# Designing a minibinder against a Proteus HNH motif protein

The most distinctive residue at this site is a target tyrosine, which pairs its backbone with a binder strand while binder side chains gather around its ring. The target is an HNH endonuclease signature motif containing protein from Proteus, possibly a single domain of it.

Target sequence: MKEHIYIPIEEMRKLFTIDPSVPSGLRWKVSPAKNIKPGRMAGSGDGGGYYQVKVNSIKYRTHRIIWSLVNGEIPEGLTIDHKDRNTKNNDIKNLRLATMAQQSINRKRKKQGSLKTFGNGRMAMAIVINGVYFSKSGRDRKALENWVKEKIKSIAPPDCF

Starting minibinder: ESLFRRLAKEYFAERSARLGIPIIYEPDIEDDDLTPEESRAMFEELRKWADEHFEEILRRRNQ

Predicted structure:
Amino acid sequence: MKEHIYIPIEEMRKLFTIDPSVPSGLRWKVSPAKNIKPGRMAGSGDGGGYYQVKVNSIKYRTHRIIWSLVNGEIPEGLTIDHKDRNTKNNDIKNLRLATMAQQSINRKRKKQGSLKTFGNGRMAMAIVINGVYFSKSGRDRKALENWVKEKIKSIAPPDCF
Amino acid sequence: ESLFRRLAKEYFAERSARLGIPIIYEPDIEDDDLTPEESRAMFEELRKWADEHFEEILRRRNQ
């Protein structure tokens, strides 16, 4: 789903109820298919951590539907972002308008590792990979940055912060 | 071995044992020119910085 997709708000209002107690944030107000009763959670995971639902052969991200049902049309060139960076928290209070630049900055803050500089030009870097804490001290920032990259590469990095 | 390196090694070993966090520390082997005063100041900064990481690890374990 792209941030440019127009959301037919009044059609979505007929199809969905907002319910932040489910991960997608939406339930079906009407039956979408013969085997699905009203009240079921709408949407499924898309492999990227977002929830999506198909309406008239078009896939929509559920958090965009939720924001639009409450606030109206999403302005062109803007996206809907999760304040807590948890894409399974689709409570309207956790959703905000963002520019593409702001979304990029938010992703960078989840960058790999932490750097500490001391007042004398020396520094330390740390990263947690699969529950193991790694730290290295040194004087060369680029060497420490490369050390982090090599740690991630050598340990098969599905989960690091 | 500089005082900083010794303090850091001892600190990470203690935290690993007490908190149950696997820690791998790679010291700077070219820090023999640090004075004891520099070492103590740097170690206090290191300790505060790293303790925040351990708090975050433990917080995530409770989720």

Every structure and binding effect here is computed, not measured. The binder has 63 residues, so any residue numbered above 100, including that tyrosine, Y133, belongs to the target.

In the starting model, the binder's strand pairs with the target strand from Y133 to S137. Its third helix lies across target S114, K116, F118 and A126, and an acidic stretch between strand and helix faces target R122. Each variant is built on the best design so far, the current lead.

## 1. I24W and A50L

The I24W/A50L variant is predicted to bind less tightly than the starting design. On the binder strand, I24 touches target V132 and F134; tryptophan keeps F134 and the backbone pairing but gives up V132. In the third helix, leucine reaches Y133, which alanine only grazes, while binder F12 moves from Y133 to S135. The added bulk may crowd this area, though neither mutation is tested alone. Both are dropped.

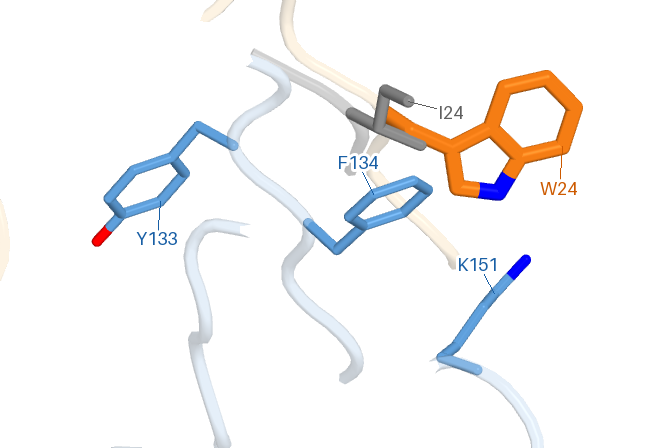
I24W near target Y133, F134 and K151, with the old side chain in gray, the new one in orange and target residues in blue. Throughout, dashed lines are the polar contacts of just the one model drawn; a bond that most other predictions lack is treated as absent in the text.

## 2. E30S and F54Y

Compared with the starting design, the binder carrying E30S and F54Y shows a predicted gain in affinity. In the second helix, E30 makes a backbone hydrogen bond to target R139. Serine rests against R139 and hydrogen bonds to R122 instead. Binder D31 takes over the R122 salt bridge from D28 and D33, and both D28 and D31 gain hydrogen bonds to S137.

Position 54, in the third helix, touches Y133 with either ring. The reorganization around R122 is a plausible source of the gain, but the credit cannot be divided. Both mutations carry forward in the new lead.

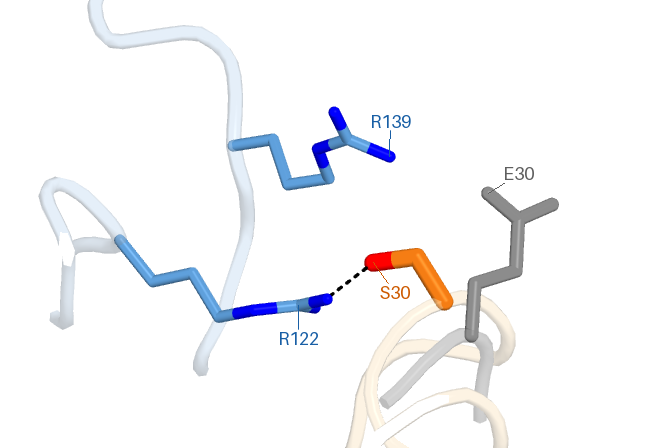
E30S beside target R122 and R139.

## 3. W49Y and H53E

With W49Y and H53E, the modelled interaction loses strength against the current lead. Both sit in the third helix. W49 spans two target strands, covering S114 to K116 and A124 to A126. Tyrosine hydrogen bonds to S114 but otherwise leans only on K116 and A126. At 53, glutamate keeps histidine's S114 hydrogen bond and Y133 contact but loses its close fit against S114 and A126. Thinner coverage of the sheet probably explains the loss, and the lead stays.

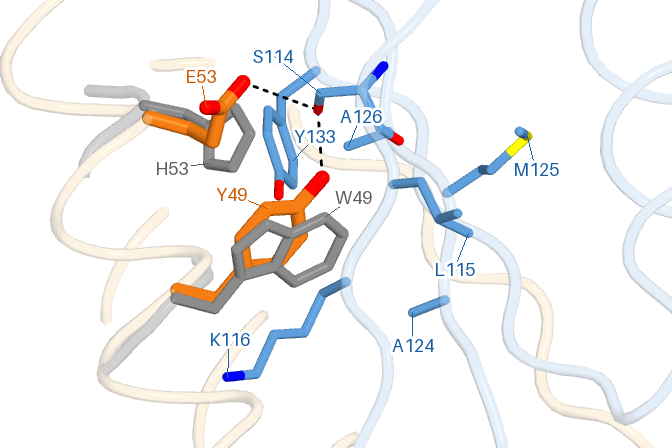
W49Y and H53E with target S114 to K116, A124 to A126 and Y133.

## 4. D28N and L46I

The D28N/L46I variant is predicted to bind far less tightly than the current lead. In the lead, loop residue D28 lies against target S137 and G138, and L46 in the third helix touches F118. The variant cannot be placed reliably on the target, so its contacts are unknown. Removing a charge near R122 could matter, as could putting a beta-branched residue in a helix. Neither mutation is kept.

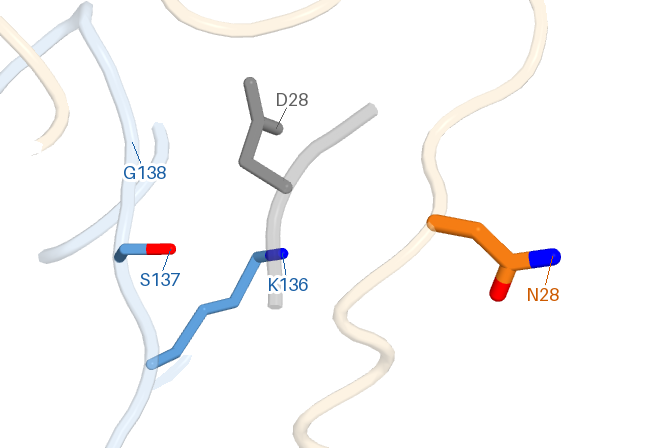
D28N, overlaid on the earlier design's pose, with target K136, S137 and G138.

## 5. E26D

Relative to the current lead, E26D brings a loss of predicted affinity. From the binder strand, glutamate reaches a target helix, where it hydrogen bonds to W147 and forms a salt bridge with K151. Aspartate keeps the backbone pairing and bridges to the nearer K136, but loses both helix residues. Since the charge is unchanged, the missing methylene group, and the reach it gives, looks like the cause. E26 stays.

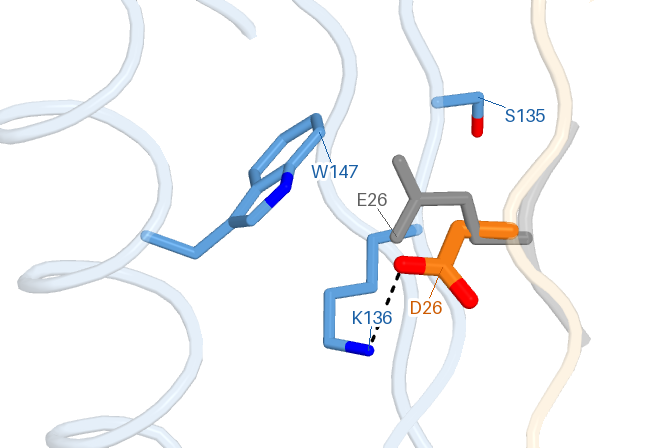
E26D with target S135, K136 and W147.

## 6. W49Y

With W49Y alone, the computed interaction is weaker than the current lead's. Tyrosine hydrogen bonds to the backbone of target S114 and A126, but loses tryptophan's contacts with L115, A124 and M125, and the binder shifts on the target. A likely reading is that satisfying the hydroxyl draws the ring out of a good fit. This mutation is costly even without H53E, and it is dropped.

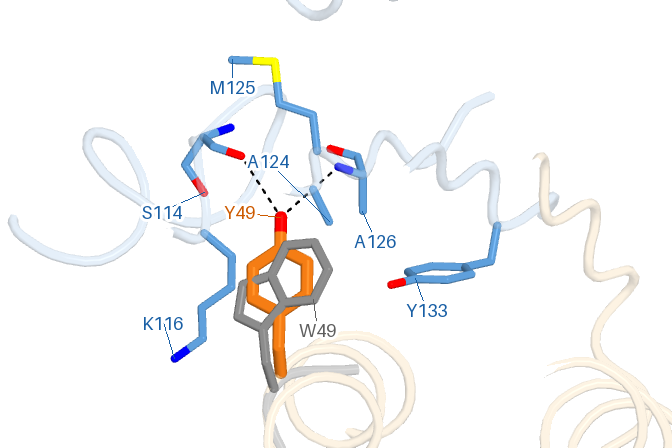
W49Y with target S114, K116, A124 to A126 and Y133.

## 7. I23L and E26N

The complex with the I23L/E26N variant is predicted to be far looser than with the current lead. Both mutations fall on the binder strand, where I23 normally touches target Y133 and E26 reaches W147 and K151. No dependable binding geometry emerges. Asparagine is both shorter than glutamate and neutral, and leucine favors strands less than isoleucine does, so either could contribute. The lead is unchanged.

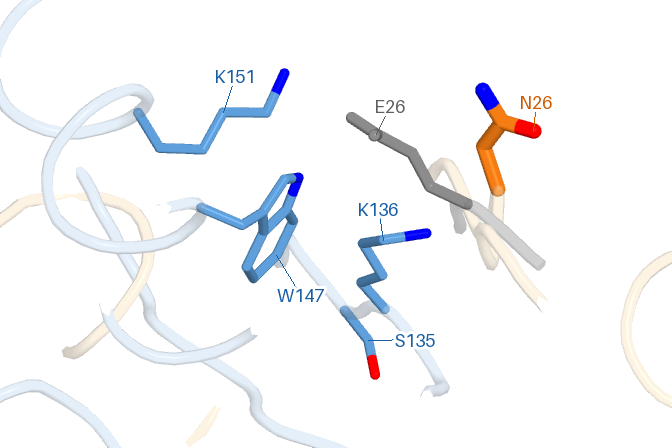
E26N, overlaid on the earlier design's pose, with target S135, K136, W147 and K151.

## 8. W49E and Y54F

Against the current lead, the binder carrying W49E and Y54F shows a large loss of predicted affinity. Glutamate retains a hydrogen bond to target S114 and contact with K116, but leaves L115 and A124 to A126 uncovered. The binder shifts, and its D31 loses the R122 salt bridge. Y54F restores the starting residue and still touches Y133. A charge in place of the large ring at 49 is the likelier cause, though it is not isolated. Both are discarded.

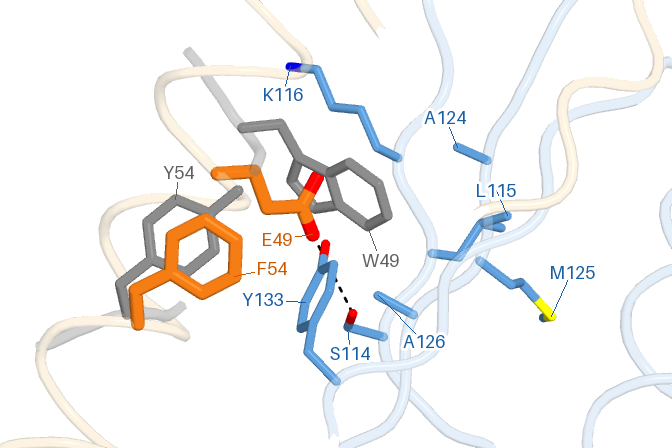
W49E and Y54F with target S114 to K116, A124 to A126 and Y133.

## 9. E26Q and E45R

With E26Q and E45R, the modelled interaction loses much of the current lead's strength. In the lead, each glutamate pairs with a target lysine: E26 with K151, and E45, in the third helix, with K116. Glutamine removes one negative charge and arginine reverses the other. The model finds no convincing placement, so poorer charge matching with this basic surface remains an inference. Both glutamates stay.

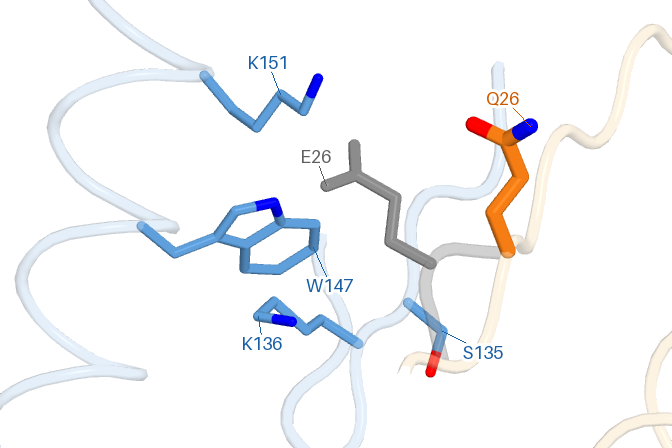
E26Q, overlaid on the earlier design's pose, with target S135, K136, W147 and K151.

## 10. S30D and W49Y

The S30D/W49Y variant is expected to bind far less tightly than the current lead. It replaces the serine that hydrogen bonds to target R122 and the tryptophan that spans the sheet, and its position on the target is too uncertain to read contacts from. W49Y alone costs less, which suggests that aspartate adds harm in this background despite the nearby arginines. Neither is kept.

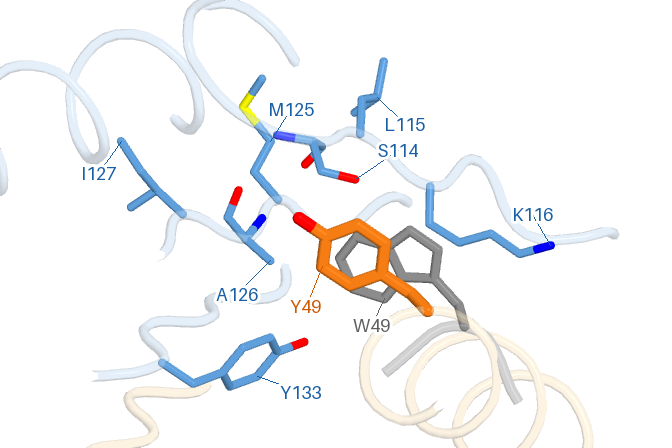
W49Y, overlaid on the earlier design's pose, with target S114 to K116, M125 to I127 and Y133.

## 11. W49F

Compared with the current lead, the binder carrying W49F gains predicted affinity. Phenylalanine gives up tryptophan's hydrogen bond to target S114 but keeps the whole footprint over S114 to K116 and A124 to A126. Elsewhere, binder A50 meets Y133 and E26 regains a salt bridge with K136, while D28 and D31 lose their hydrogen bonds to S137.

Tyrosine and glutamate both make hydrogen bonds here yet cover less surface, so a well-seated nonpolar ring appears to matter more. W49F joins E30S and F54Y in the new lead.

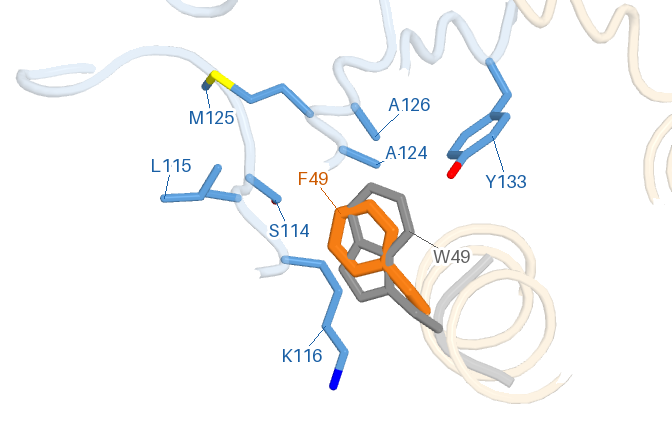
W49F with target S114 to K116, A124 to A126 and Y133.

## 12. E26R and E45N

With E26R and E45N, the computed interaction is far weaker than the current lead's. In the lead, E26 bridges to target K136 and K151, and E45 to K116. Arginine would put a positive charge among lysines, and asparagine cannot form a salt bridge. There is no trustworthy model of this complex, but the result echoes variant 9, again without separating the two positions. The lead stands.

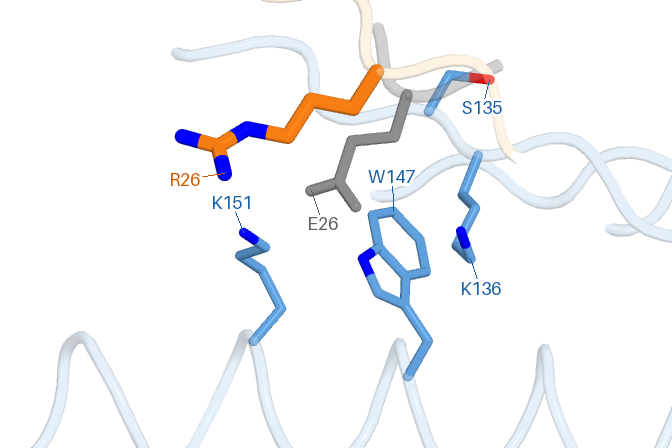
E26R, overlaid on the earlier design's pose, with target S135, K136, W147 and K151.

## 13. H53E

The H53E variant is predicted to bind less tightly than the current lead. Histidine here hydrogen bonds to target S114 and sits against V128 and Y133. Glutamate keeps the hydrogen bond and Y133 but loses V128. The ring seems to supply a fit that a flexible acid cannot, even on a basic target. H53 stays.

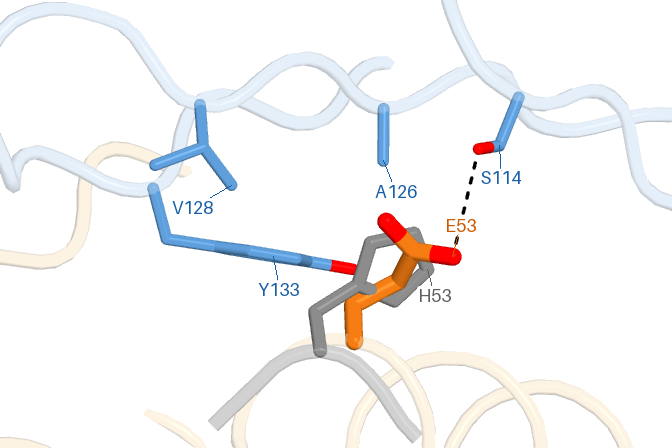
H53E with target S114, A126, V128 and Y133.

## 14. Y25F and I29P

Next to the current lead, the binder carrying Y25F and I29P shows essentially no change in predicted affinity. On the strand, phenylalanine loses tyrosine's hydrogen bond to target S137 but still lies along S135 to S137. Binder D28 and D31 regain hydrogen bonds to S137, which may compensate. Position 29, in the second helix, has no lasting contact with the target as either residue. The pair is tolerated but not adopted.

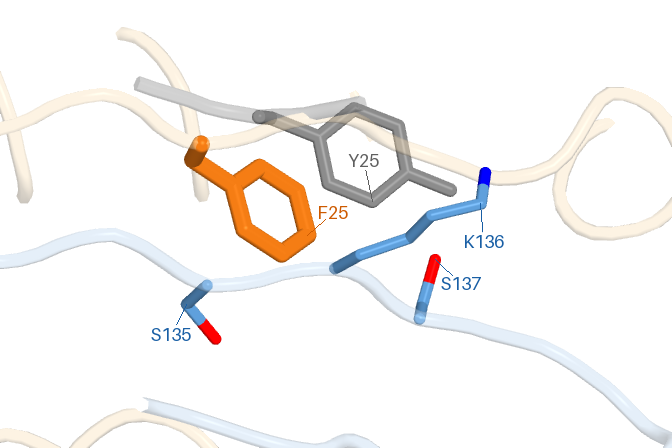
Y25F with target S135, K136 and S137.

## 15. H53A

With H53A, the modelled interaction falls far below the current lead in strength. Alanine still touches target Y133 but loses both V128 and the S114 hydrogen bond, and binder I57 loses contact with G131. Glutamate keeps that bond and costs less, which suggests that histidine contributes through both its polarity and its bulk. The mutation is dropped.

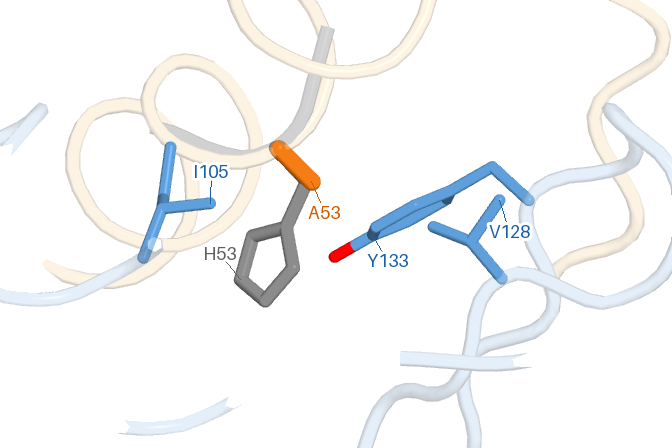
H53A with target I105, V128 and Y133.

## 16. Y25F and H53A

The Y25F/H53A variant is predicted to bind far less tightly than the current lead. Phenylalanine again follows target S135 to S137 without the hydroxyl's hydrogen bond, and alanine again loses S114 and V128. H53A alone is enough for a loss of this order, and Y25F does not rescue it. Neither is kept.

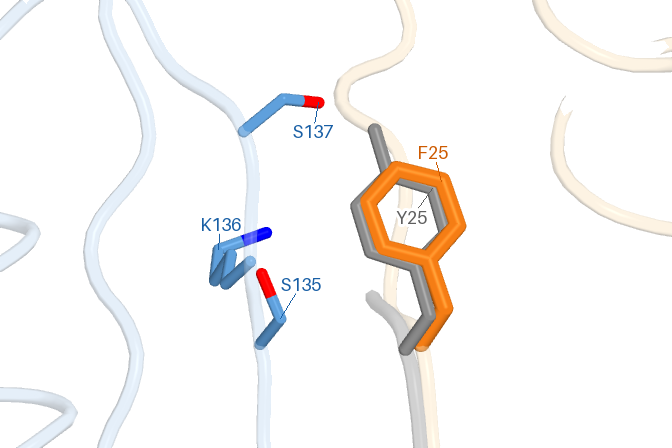
Y25F alongside target S135, K136 and S137.

## The final design and what the target wants

The best design overall is variant 11, which carries E30S, W49F and F54Y. It is predicted to bind far better than the start, with a confidently modelled interface.

Final sequence: ESLFRRLAKEYFAERSARLGIPIIYEPDISDDDLTPEESRAMFEELRKFADEHYEEILRRRNQ

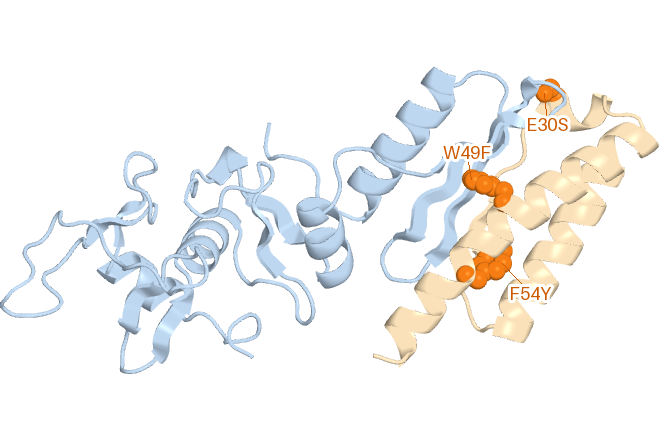
The whole final complex, with the target in pale blue, the binder in pale orange and the side chains that differ from the start as orange spheres.

The predictions favor a binder whose residues 22 to 26 pair with the target backbone from Y133 to S137, with a glutamate at 26 long enough to reach W147 and K151. On the third helix, they favor phenylalanine at 49 across the sheet and histidine at 53 to link S114 with V128 and Y133. Serine at 30 near R122 and tyrosine at 54 beside Y133 are favored as a pair. Glutamate at 45 complements K116, although it is only changed together with E26.

The predictions argue against shortening E26, removing the acids at 26 and 45 together, placing tyrosine or probably a charge at 49, and trading the ring at 53 for glutamate or alanine. The I24W/A50L and D28N/L46I pairs are also disfavored, while positions 25 and 29 appear to leave some room for variation.